# Reshaping a minibinder against a bacterial S26 peptidase

The binder covered a patch of β-strands and flanking loops on its target, a putative bacterial peptidase of the S26 family. This surface offered backbone groups for hydrogen bonding amid aromatic, aliphatic and polar side chains.

Target: MLWCCRRRRRWEVQGRSMMPTLSPGDQVLIDPRAYRLTTPQVGDIVLARHPFQSQLYLIKRIQSVDDNSYFLIGDNAPESTDSRVFHAVPLDCIVGKVTSFF

Starting binder: NKIFSKSEAREILKEMFAAMNILNPNGGFAMPEPPEGGMSLNEIKEYYESMRSYLESYLDSKSPEARRLAKEALAALEKVYKKYLQ

Co-folded model of the target and the binder:
């Protein structure tokens, strides 16, 4: 997985699950070092690996944290497939924090 | 062994994500920007395999609509495979 070790890369939002905060085609920058010294917090928008599909990545907001488990939810909740379906994810699924939108 | 340029890789990934969005437009997937050196055929095939596996998991869905959309999405994904990845 050579890509997971890269320093920084732009990612493009696919679909509507983070509307109105992020729209399809929006570019985001990921800070992979945001959580070196702190843990992800409720309200952070993160890039996460899909827990069951190794090459698929998700942009979601952290709704709750419980014992190193992070419940992810889309800002467009009625139109989002998230932890309500695939459950909370562990810290090692969280690649980094979304810090900029374009 | 084949290397797709950055722009070619972006086009292929966009077509593959478009296929995914037939079933799950609200999954929240993110498409990576391909690196400046492009992507190998094998790297793109890894995305294809993950996407195929994801879509196949819906073929046994209790929702008839999800089963139908999964079949349609898989057909679209296979067209991308045949066009670029064979």
């Amino acid at each position: 997985m050579l890509w997971c070790c890269r320093r920084r890369r732009r990612w493009e939002v696919q679909g509507r699950s983070m509307m109105p905060t992020l729209s399809p085609g929006d570019q985001v920058l990921i800070d992979p070092r945001a959580y070196r010294l702190t843990t992800p917090q409720v309200g952070d928008i993160v890039l996460a690996r899909h827990p069951f599909q190794s090459q698929l990545y998700l942009i979601k907001r952290i709704q709750s944290v419980d014992d190193n488990s992070y419940f992810l939810i889309g800002d467009n909740a009625p139109e989002s497939t998230d932890s309500r379906v695939f459950h909370a994810v562990p810290l090692d699924c969280i690649v980094g924090k979304v810090t900029s939108f374009f | 062994n084949k290397i797709f340029s950055k722009s070619e890789a972006r086009e292929i990934l966009k077509e593959m994500f478009a296929a995914m969005n037939i079933l799950n437009p609200n999954g929240g997937f993110a498409m990576p920007e391909p690196p400046e050196g492009g992507m190998s055929l094998n790297e793109i095939k890894e995305y294809y395999e993950s996407m195929r596996s994801y879509l196949e998991s819906y073929l046994d869905s209790k929702s008839p609509e999800a089963r139908r959309l999964a079949k349609e999405a898989l057909a679209a994904l296979e067209k991308v495979y045949k066009k670029y990845l064979q």

The 86-residue binder laid a loop and a short strand along the target's strands, with two helices alongside. All structures and effects on binding described here were computed, not measured. Each round tested swaps on the best design so far, called the reference, beginning with the starting binder.

## Round 1: G28N

Binder Gly28, in the loop, made a backbone hydrogen bond with target Ile59. Asparagine was predicted to be harmless but no better, and was not kept. It traded that bond for others to target Lys60 and Thr81 while neighbouring bonds rearranged, so gains and losses may have cancelled.

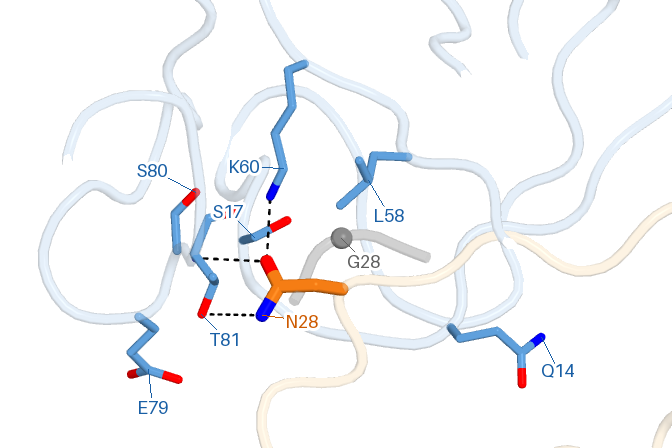
G28N, with the old residue gray, the new one orange and target residues, including Lys60 and Thr81, blue. Dashes in these pictures mark polar contacts in a single prediction; the text follows the consensus of the predictions, so the two can differ.

## Round 2: A30M

Ala30, on the binder's strand, touched target Trp11 and Ile59 and paired with the backbone of Tyr57. Methionine left expected affinity about level, so alanine stayed. The longer side chain also reached target Glu12, Val13, Leu47 and Leu58, but the binder's second helix lost contacts, perhaps offsetting the gain.

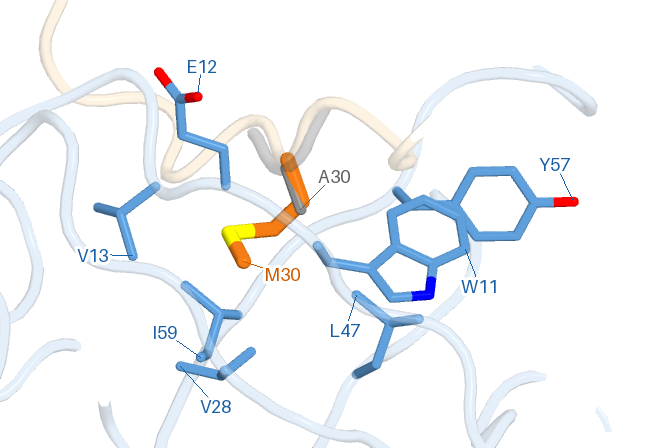
A30M among target Trp11, Val13, Leu47 and Ile59.

## Round 3: G28R

Arginine replaced binder Gly28, the backbone partner of target Ile59. The swap was predicted to weaken binding greatly and was dropped. No reliable bound structure emerged; a site that accommodated asparagine may have been too tight for arginine, or too near the positive charge of target Lys60.

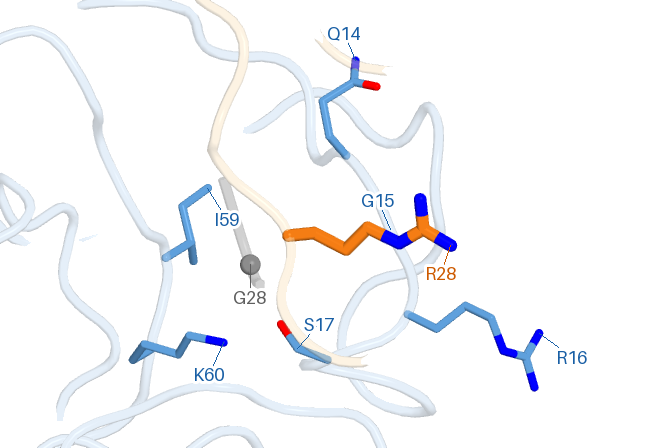
G28R with target Arg16, Ile59 and Lys60.

## Round 4: P25L

Pro25, in the binder's loop, shared a backbone hydrogen bond with target Arg16. With leucine the modelled interaction got stronger, and this became the reference. Leu25 lacked that bond and only grazed target Glu79 and Thr81, so the contacts did not explain the gain. Removing the proline ring may have relaxed the loop.

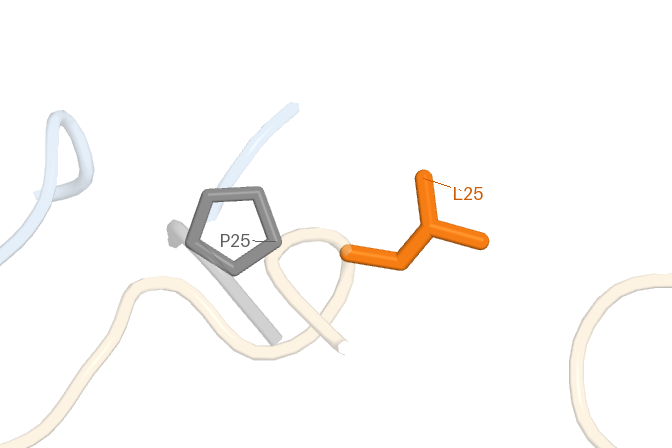
P25L, with the old binder superimposed on the new pose.

## Round 5: L25Y

Binder Leu25, at the fringe of target Glu79 and Thr81, became tyrosine. Predicted binding hardly moved, and leucine remained. The ring rested against target Arg16, a contact possibly too peripheral to matter.

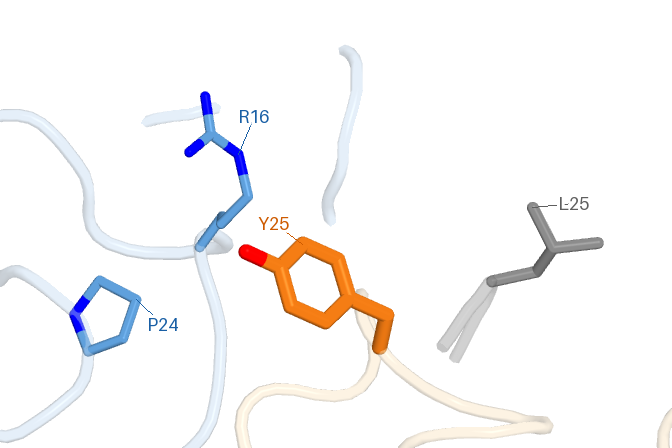
L25Y near target Arg16 and Pro24, with the old binder superimposed on the new pose.

## Round 6: S53Y

Ser53, on the binder's second helix, just brushed target Gln53. Tyrosine performed about equally in silico and was not adopted. It made the same glancing contact, suggesting that this position lay largely outside the interface.

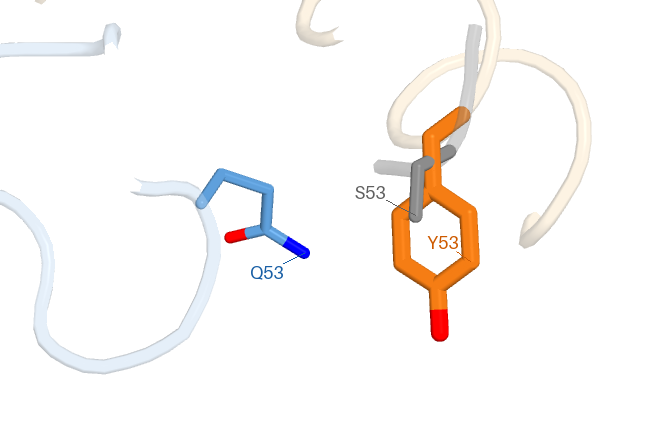
S53Y beside target Gln53.

## Round 7: A30M and M31Q

Two residues of the binder's strand changed together: Ala30, against target Trp11 and Ile59, and Met31, against target Glu12 and Gln14. The pair was expected to reduce affinity sharply and was discarded. The binder could not be placed with confidence. Since A30M had been tolerated earlier, the likely cause was glutamine or the combination.

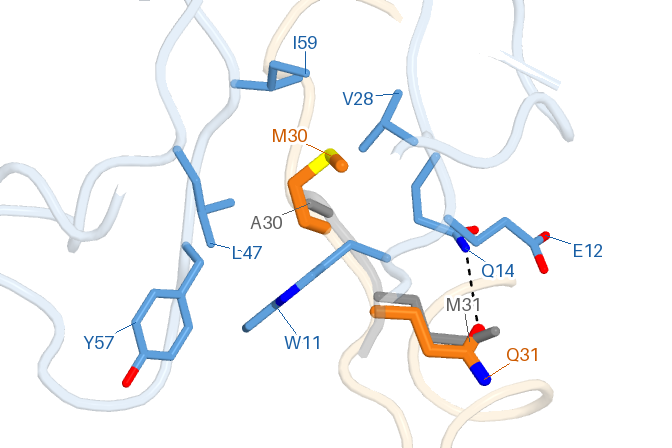
A30M and M31Q with target Trp11, Glu12, Gln14 and Ile59.

## Round 8: F29W and M31I

Binder Phe29 nestled among target His50, Leu56 and Leu58, while binder Met31 lay across target Glu12 and Gln14. The double swap underperformed in silico, leaving the reference unchanged. Trp29 kept its neighbours and added a backbone bond to target Gln14; Ile31 kept its backbone bond to target Glu12 but lost the packing there. Either the larger ring or the branched isoleucine could have fitted less well.

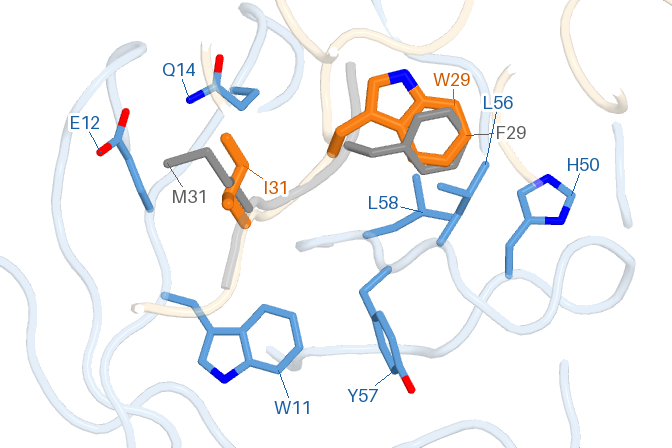
F29W and M31I with target Glu12, Gln14, His50 and Leu56.

## Round 9: A30F

Phenylalanine took the place of binder Ala30, next to target Trp11 and Ile59. The modelled interaction got far weaker, and alanine was retained. There was no trustworthy complex to inspect, but a rigid ring probably could not fit where flexible methionine had.

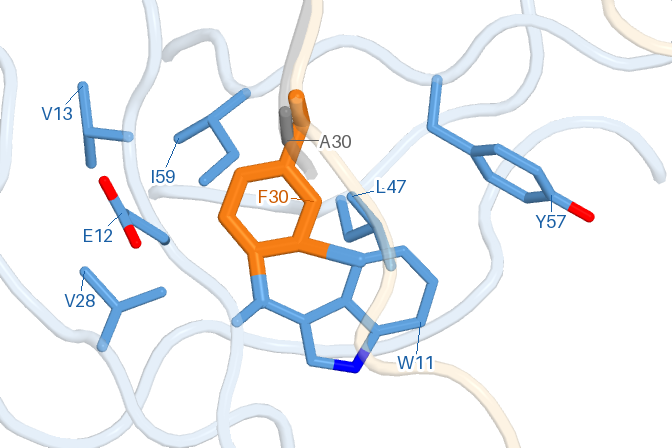
A30F with target Trp11, Tyr57 and Ile59.

## Round 10: F29V

Binder Phe29, in contact with target His50, Leu56 and Leu58, was shortened to valine. This was predicted to be very harmful and went no further. The binding mode became uncertain, plausibly because valine was too short to cover the two leucines.

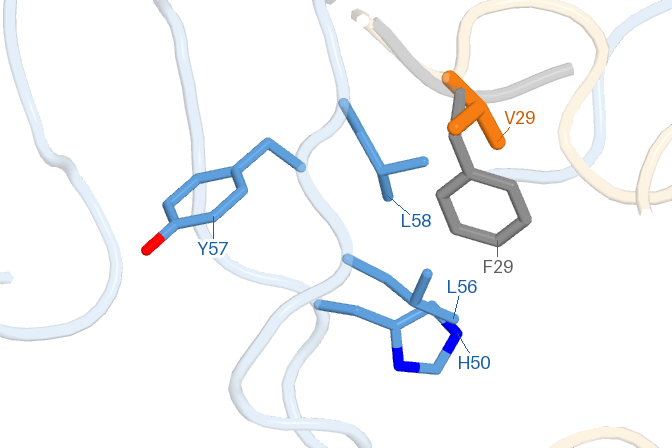
F29V with target His50, Leu56 and Leu58.

## Round 11: F17P and L25V

Phe17, on the binder's first helix, leaned on target Gln14, and binder Leu25 skimmed target Glu79 and Thr81. Together the swaps were predicted to weaken binding severely, so neither was kept. No dependable pose was found. Proline, which disrupts helices, was the likelier cause, though this round could not separate the two.

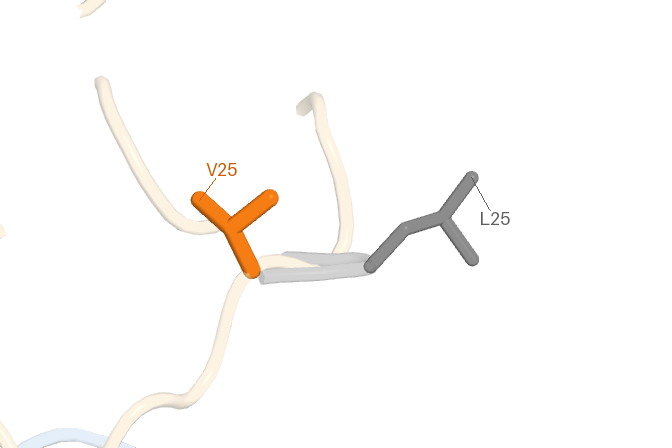
L25V, with the variant superimposed on the earlier design's pose.

## Round 12: Y47W

Tyr47, on the binder's second helix, scarcely reached target Gln55. Tryptophan was expected to enhance affinity and joined Leu25 in the reference. It lay against target Trp11, Gln55, Leu56 and Tyr57, and its broader ring probably buried a largely nonpolar patch that tyrosine had left open.

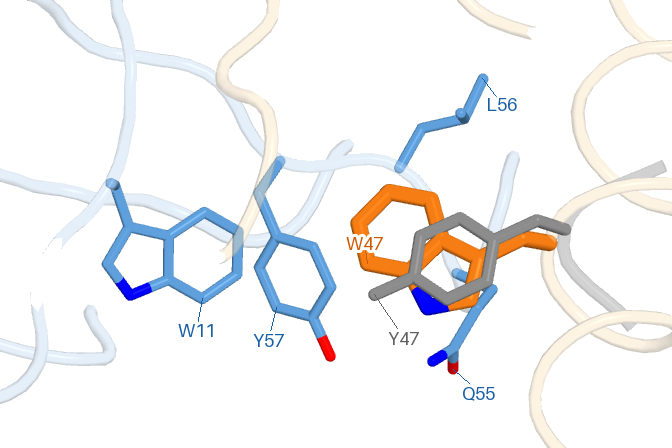
Y47W with target Trp11, Gln55, Leu56 and Tyr57.

## Round 13: F17I

Binder Phe17, resting on target Gln14, was changed to isoleucine. The variant underperformed badly in silico and was set aside. It gave no convincing complex, suggesting that hydrophobicity alone was insufficient here. The flat ring may have covered the glutamine or braced the binder's own fold.

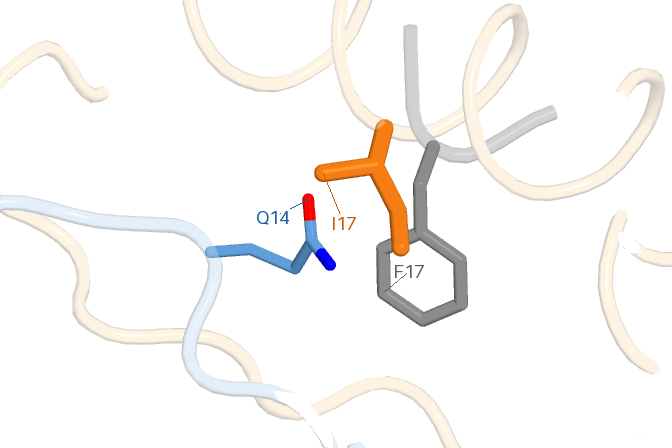
F17I beside target Gln14.

## Round 14: M31Q

Binder Met31, spanning target Glu12 and Gln14, now became glutamine without an accompanying swap. Predicted binding weakened, and methionine stayed. Gln31 gained a hydrogen bond to target Gln14 and kept the backbone pairing but, like isoleucine, stopped packing against Glu12. The polar bond apparently could not replace methionine's long nonpolar surface.

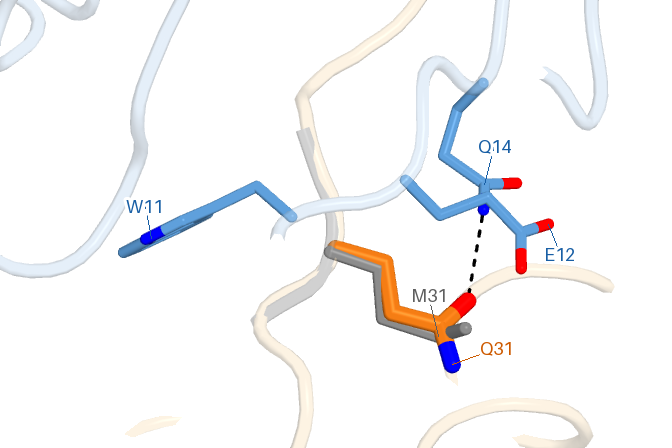
M31Q with target Trp11, Glu12 and Gln14.

## Round 15: M20F and S50A

Met20, on the binder's first helix, made marginal contact with target Leu56. Ser50, on the second, touched target Gln55 and Leu56 and hydrogen-bonded to the Gln55 backbone. The pair was predicted to strengthen binding, and both swaps entered the reference. Phe20 settled against target Leu56, while Ala50 gave up the hydrogen bond and contacted target Gln53, Gln55 and Leu56. Better nonpolar cover around that leucine may have helped, but neither swap was tested alone.

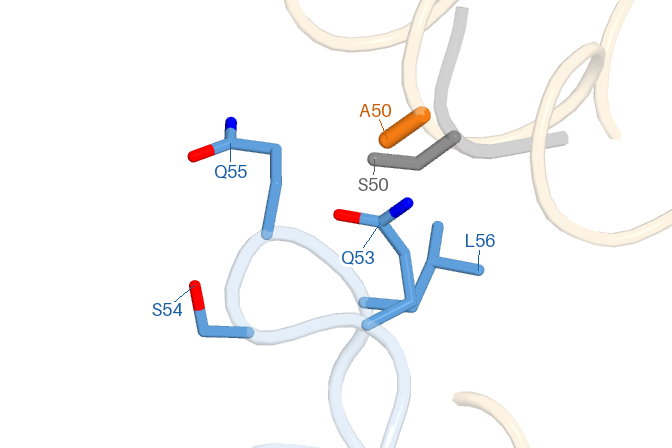
S50A with target Gln53, Gln55 and Leu56.

## Round 16: N26T

Asn26, in the binder's loop, lay against target Glu79 and Ser80 and made a backbone bond with Thr81. Threonine made no clear difference to expected affinity and was not carried forward. It preserved those contacts and added hydrogen bonds to target Lys60 and Thr81, which perhaps only replaced bonds to water.

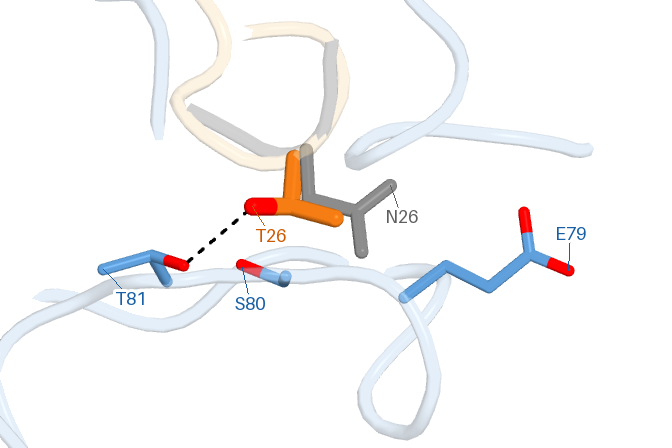
N26T with target Glu79, Ser80 and Thr81.

## The design with M20F, P25L, Y47W and S50A

The best design carried these four swaps and far outperformed the starting binder in silico, with a confidently predicted interface.

Final binder: NKIFSKSEAREILKEMFAAFNILNLNGGFAMPEPPEGGMSLNEIKEWYEAMRSYLESYLDSKSPEARRLAKEALAALEKVYKKYLQ

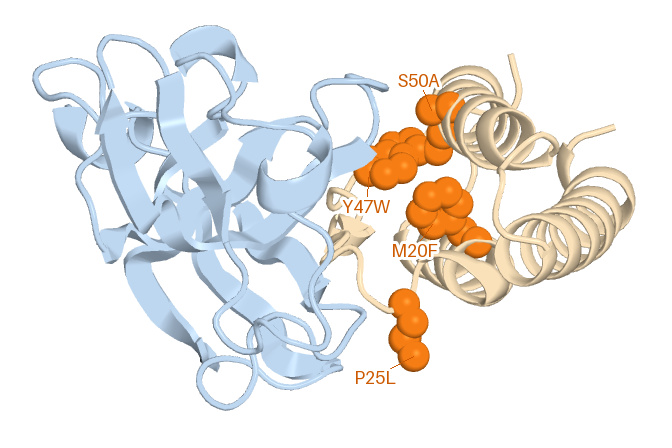
The final complex, with the target pale blue, the binder pale orange and the side chains from M20F, P25L, Y47W and S50A as orange spheres.

## What this target wants from a binder

The predictions favored a backbone-paired segment with nonpolar packing around it. Binder residues 26 to 33 formed the core, making backbone hydrogen bonds with target Arg10, Glu12, Gln14, Tyr57, Ile59 and Thr81. Within it, the models favored a small residue at 28, phenylalanine at 29 over target Leu56 and Leu58, a small or flexible side chain at 30, and methionine at 31.

On the binder's helices, they favored Phe17 against target Gln14, Trp47 against target Trp11, Leu56 and Tyr57, and the pair Phe20 and Ala50 around target Leu56. At loop position 25, leucine was preferred to proline, and tyrosine did about as well as leucine.

The predictions argued against arginine at binder position 28, valine at 29, phenylalanine at 30, glutamine at 31 and isoleucine at 17, and against the pairs F29W with M31I and F17P with L25V. Extra side-chain hydrogen bonds at 26, 28 and 31 brought no computed gain, whereas the clearest benefit traceable to a contact came from laying a broad ring on the target's nonpolar surface.